The target is a thioredoxin family protein from Pseudomonadota, or possibly one domain of it. The site spans helices, loops and a little strand, and mixes hydrophobic side chains with polar and charged ones.

The target's sequence: MPTNPLQLTVYLRRYCHLCHDLLAKLQPYQQQFGLQISEIDIDTDPLLEERYGTLIPVLTDANGEEICHYFLDEAVFTAYLAKIR

The starting design, a helical minibinder of 67 residues: SREAELERLARSFGGDADSMVMDVLAFLANEPSAKQRRQFLKAIKRNYGLSDRQVRRLRRLVDAMAQ

On the target, the site takes H17, L18, D21, K25, G53, T54 and L55 from helices, H69 from a strand, and R13, I56, Y70, F71 and D73 from loops. Every structure and binding effect described here is predicted by computer, not measured. Each variant is made from the best design so far, called the parent, and compared with it. Mutations are always in the binder.

What does Q39E do in helix 3? The starting design cannot be placed reliably on the target, so Q39 has no contacts to report. The variant is superior by the score and becomes the parent. E39 hydrogen-bonds to target H69, and its carboxylate may be a better partner for histidine than a neutral amide is.

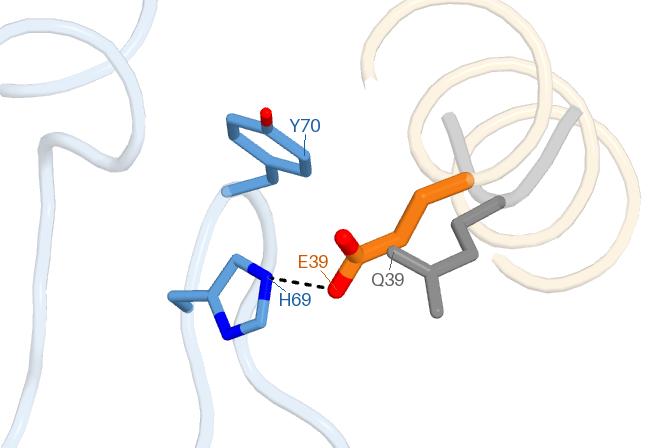
Q39E beside target H69 and Y70, with the old side chain in gray, the new one in orange and target residues in blue. Dashes in these pictures mark polar contacts in a single prediction; a bond that most other predictions lack is treated as absent in the text.

How do M22Y and D23K fare together in helix 2? M22 rests against target H17, while D23 touches target L18 and F71 and lies near the like charge of D21. By the score, the pair is far inferior. No dependable pose remains, so removing an apparent repulsion is no guarantee of progress, though either mutation could be responsible.

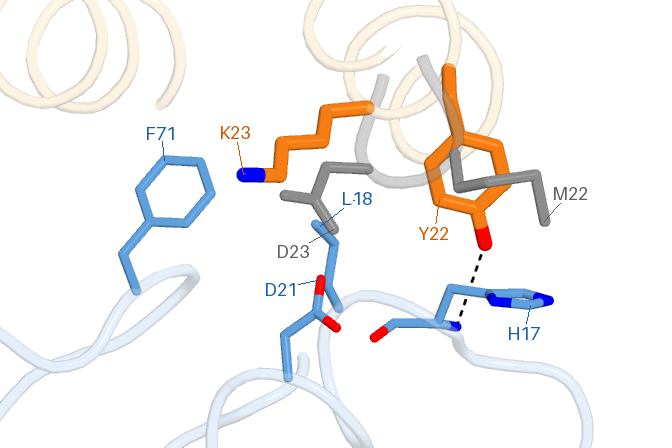
M22Y and D23K with target H17, L18, D21 and F71.

What about I44Q, where the helix 3 isoleucine leans on target F71? This variant is far inferior by the score, and its position on the target becomes uncertain. A polar amide is probably a poor substitute for hydrocarbon against a phenyl ring.

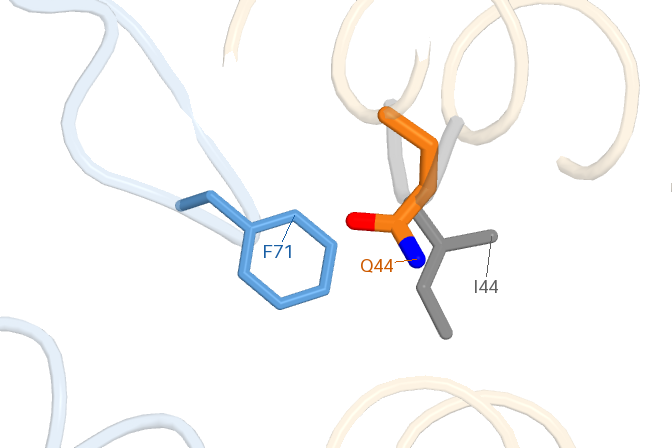
I44Q next to target F71.

What happens when M22L alone replaces the methionine lying against target H17? The result is far superior by the score, and L22 is carried forward. Leucine keeps the H17 contact, and binder N30 now also touches target I56. Being less flexible than methionine, leucine may help seat helix 2 more steadily.

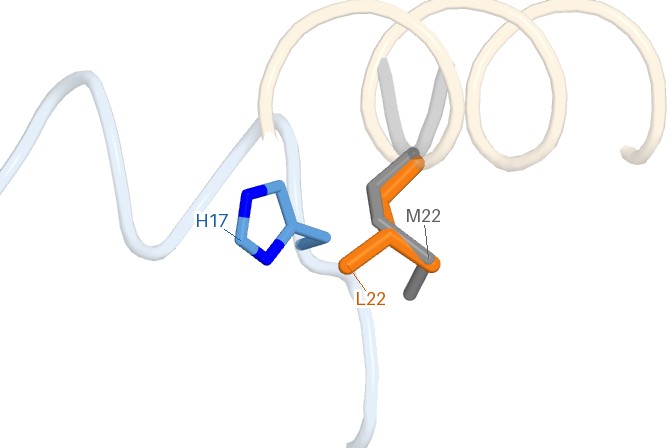
M22L beside target H17.

What comes of combining S19N with L61V? S19, in helix 2, hydrogen-bonds to target H17 and D21, whereas L61, in helix 4, has no lasting contact with the target. Superior by the score, this variant passes both mutations on. N19 bonds to the same partners, V61 stays out of steady contact, and binder A26 picks up target L18. Asparagine's longer reach may adjust how the helix sits, but neither mutation can be credited alone.

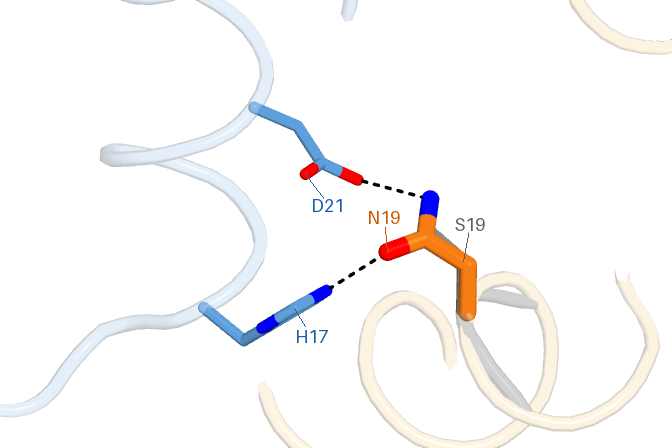
S19N with target H17 and D21.

How does the design respond to L22K with E39D? In the parent, L22 lies against target H17 and E39 hydrogen-bonds to target H69. The variant is inferior by the score. Both contacts survive, and binder D39 and A43 each add one with target Y70, but binder N30 leaves target I56. The shorter acid or the new charge may shift the binder, trading packing in one place for packing in another.

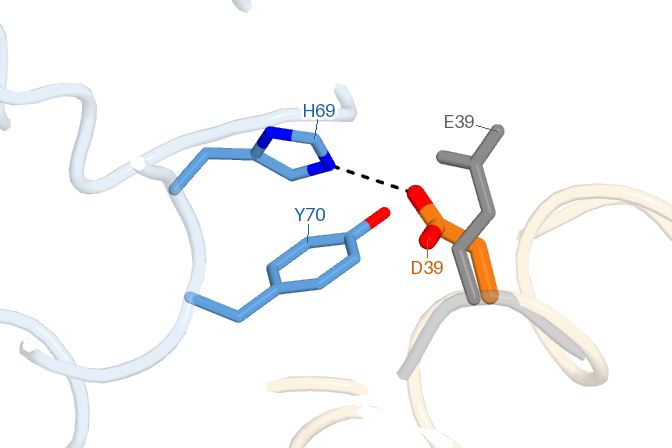
E39D near target H69 and Y70.

What if N30D introduces an acid in helix 2, where N30 hydrogen-bonds to target R13 and touches I56? It proves far inferior by the score. D30 forms a salt bridge with target R13, but the I56 contact disappears. A charged group is costly to strip of water beside a hydrophobic residue, and the salt bridge may not repay that cost.

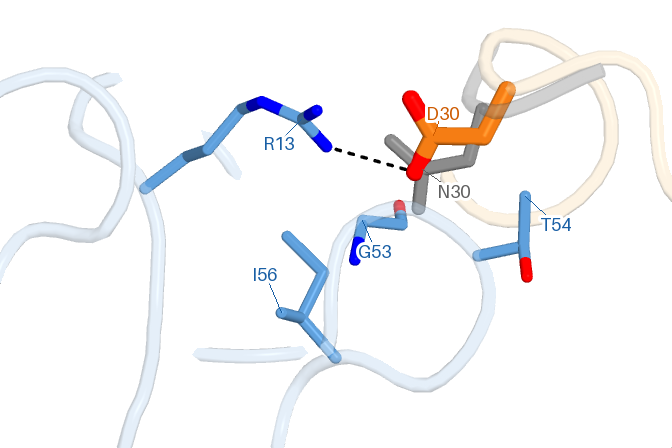
N30D among target R13, G53, T54 and I56.

What does N19H do at the position that hydrogen-bonds to target H17 and D21? By the score, histidine is far inferior. It bonds to both partners and presses against them too, yet binder A26 loses its contacts with target H17 and L18. The bulkier ring plausibly props helix 2 away from the surface.

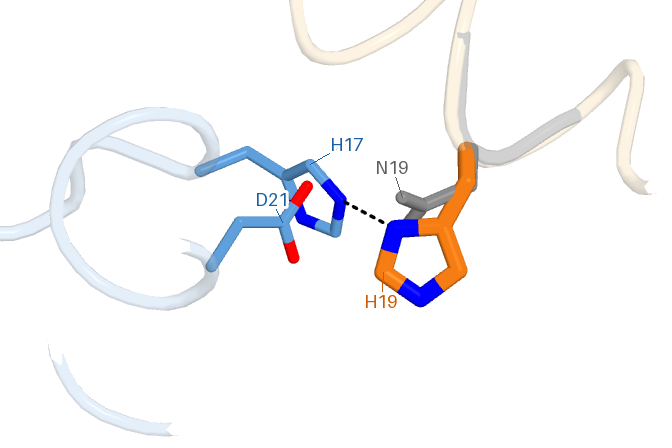
N19H alongside target H17 and D21.

How about F40L, in helix 3? F40 sits among target L18, Y70 and F71. The leucine variant is far inferior by the score and has no convincing pose. Hydrophobicity alone appears insufficient here, where the size and flat face of the ring probably matter.

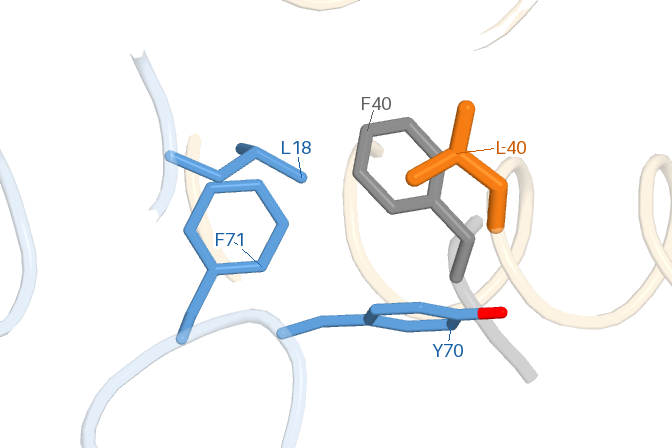
F40L with target L18, Y70 and F71.

What follows from N19S together with N47Q? N19 bonds to target H17 and D21, while N47, in helix 3, hydrogen-bonds to target K25 and touches F71. This combination is far inferior to the parent by the score. S19 keeps only the D21 bond, and Q47 retains F71 but loses K25. Side-chain length likely matters for these bonds, although the two effects cannot be separated.

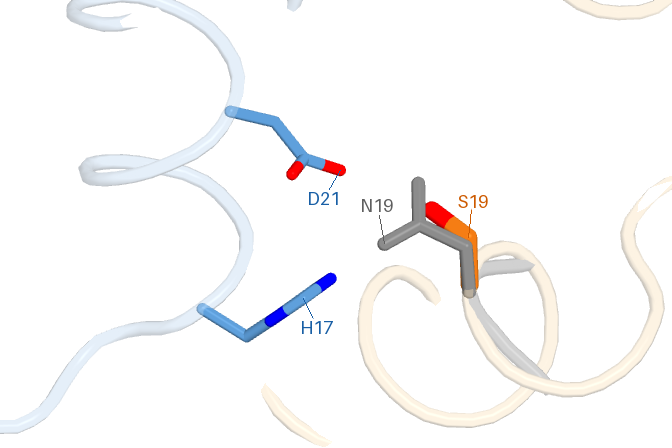
N19S beside target H17 and D21.

What is the effect of A26Q, where the helix 2 alanine lies against target H17 and L18? The score ranks it far inferior. Q26 touches target C16 and L18 but not H17, and binder N30 comes away from target I56. This suggests a close approach that accommodates a methyl group more easily than a long side chain.

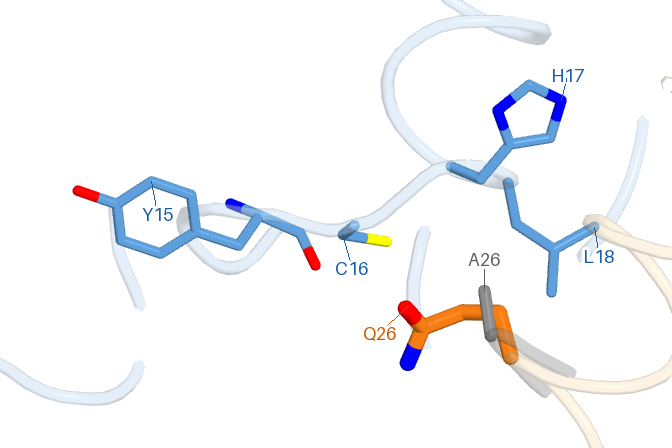
A26Q with target Y15, C16, H17 and L18.

And F40Q, which puts an amide where the ring meets target L18, Y70 and F71? Like F40L, it is far inferior by the score, with no reliable placement on the target. That a nonpolar and a polar replacement fare alike strengthens the inference that this spot favors a large aromatic group.

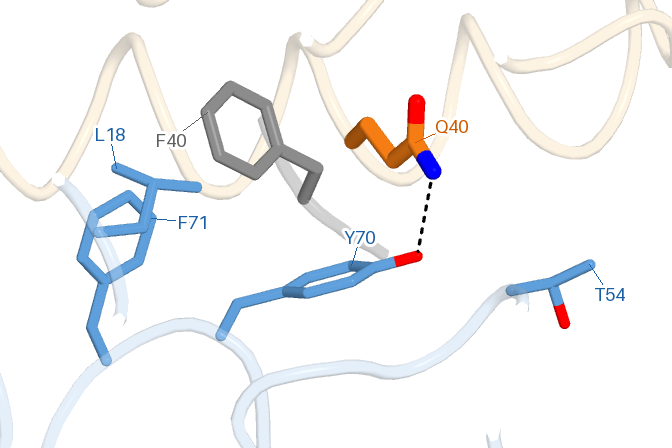
F40Q among target L18, T54, Y70 and F71.

Where do L22Y and D23N lead? L22 touches target H17, and D23 lies against target L18 and F71, close to the negative D21. Together they are far inferior by the score. Both new residues keep the old packing, and N23 even hydrogen-bonds to target D21. However, binder N19 and A26 lose their interactions with target H17, and binder N30 loses target I56. Tyrosine's bulk may displace the helix, but D23N could contribute as well.

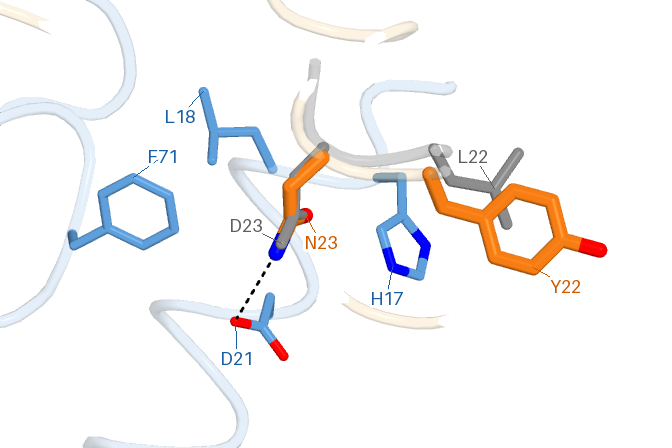
L22Y and D23N near target H17, L18, D21 and F71.

What about L22Q with A43W? L22 rests on target H17, and A43, in helix 3, rests on target F71. By the score this variant is far inferior, and no trustworthy pose emerges. Tryptophan may not fit where alanine did, or glutamine may pack less well than leucine, or both.

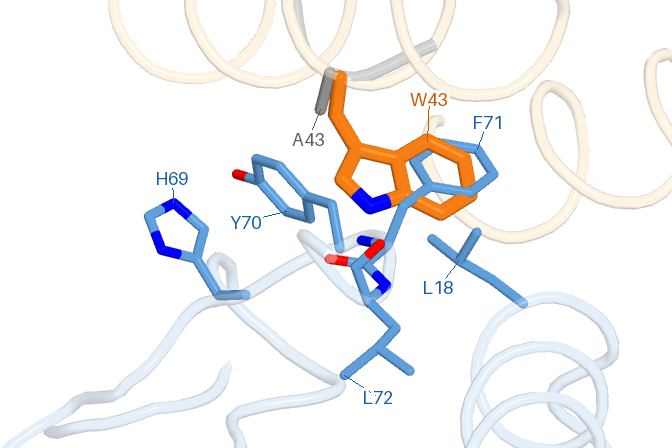
A43W, with the variant laid onto the parent's pose, beside target L18, H69, Y70, F71 and L72.

How does I44L compare, swapping the isoleucine against target F71 for its isomer? The two designs are about level by the score, and the parent keeps I44. L44 makes the same contact with F71. Taken with I44Q, this suggests that hydrophobic character matters more here than the exact branching.

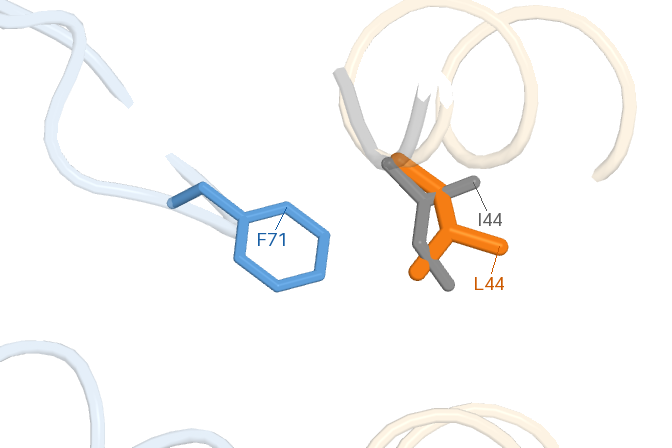
I44L next to target F71.

What does E39H do to the glutamate's pairing with target H69? The variant comes out far inferior by the score. The hydrogen bond is gone, and H39 only grazes target Y70. Since both glutamate and aspartate make that bond, a carboxylate seems the more suitable partner.

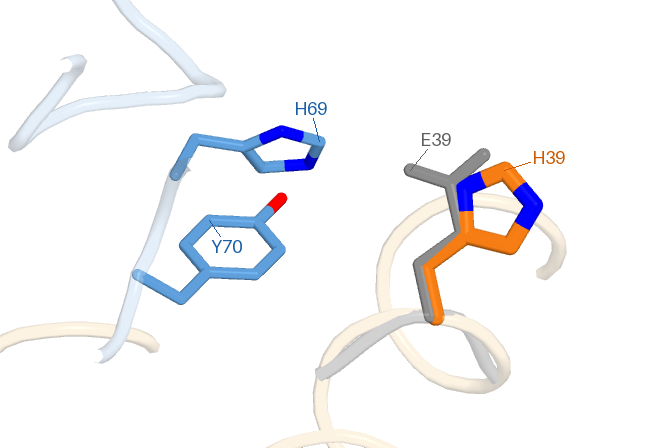
E39H with target H69 and Y70.

What happens with N19D and R46F? N19 hydrogen-bonds to target H17 and D21, while R46, in helix 3, lies against target D73 and forms a salt bridge with it. The pair is far inferior by the score. D19 bonds to and touches target H17 but brings a negative charge near D21. F46 finds no stable contact, and binder A26 loses target H17. New repulsion and a lost salt bridge are both plausible causes.

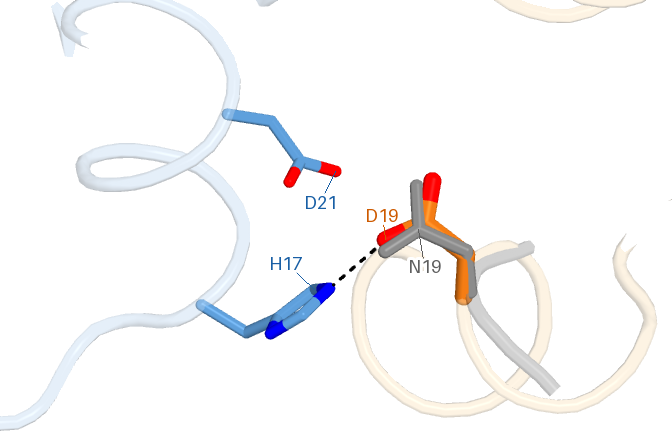
N19D beside target H17 and D21.

How do D23M and A26T play out in helix 2? D23 touches target L18 and F71 and sits near the like-charged D21, while A26 rests against target H17 and L18. By the score, the variant is far inferior to the parent. It cannot be positioned on the target with any confidence, so there are no new contacts to explain the result. Threonine may crowd the spot that alanine fills, or methionine may be a poor fit at position 23, but the pair does not show which.

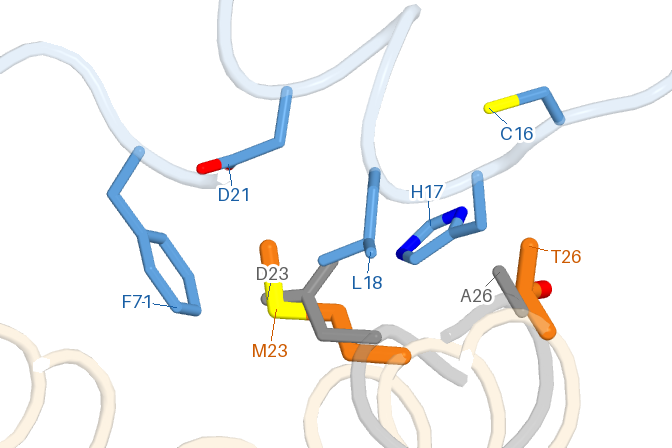
D23M and A26T with target C16, H17, L18, D21 and F71.

The best design overall carries S19N, M22L, Q39E and L61V. It is far superior to the start by the score, and its interface is predicted with confidence.

Its sequence: SREAELERLARSFGGDADNMVLDVLAFLANEPSAKQRREFLKAIKRNYGLSDRQVRRLRRVVDAMAQ

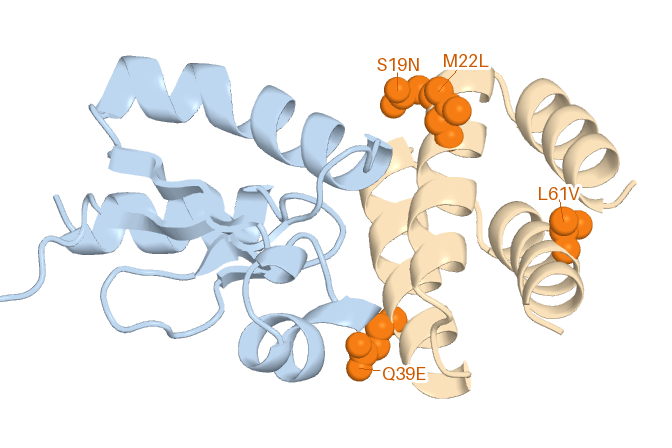
The whole final complex, with the target in pale blue, the binder in pale orange and the side chains that differ from the start as orange spheres.

For this target, the predictions favor two binder helices covering the hydrophobic patch of target L18, Y70 and F71. Binder F40 touches all three and is best left as phenylalanine, while position 44 takes either isoleucine or leucine. Alanine suits binder position 26 and perhaps 43, which is changed only as part of a pair. At position 22, leucine is the favored partner for target H17. Binder F27 and Y48 add aromatic packing against target Y70 and F71 respectively, and binder Q36 hydrogen-bonds to target T54, though no variant tests these three.

Around that core, the predictions favor polar side chains of matching length and charge. Single mutations support binder E39 opposite target H69, and a neutral N30 between target R13 and I56. Binder N19 is preferred over histidine for bridging target H17 and D21. The cases for binder R46 with target D73, binder N47 with target K25, and keeping binder D23 rest on paired mutations and are less certain.

The changes to avoid, by these predictions, are polar residues in the hydrophobic core, extra bulk where the helices approach the target closely, and local gains that cost contacts elsewhere. A new salt bridge or hydrogen bond does not rescue these variants when helix 2 loses its modelled packing against target H17, L18 or I56.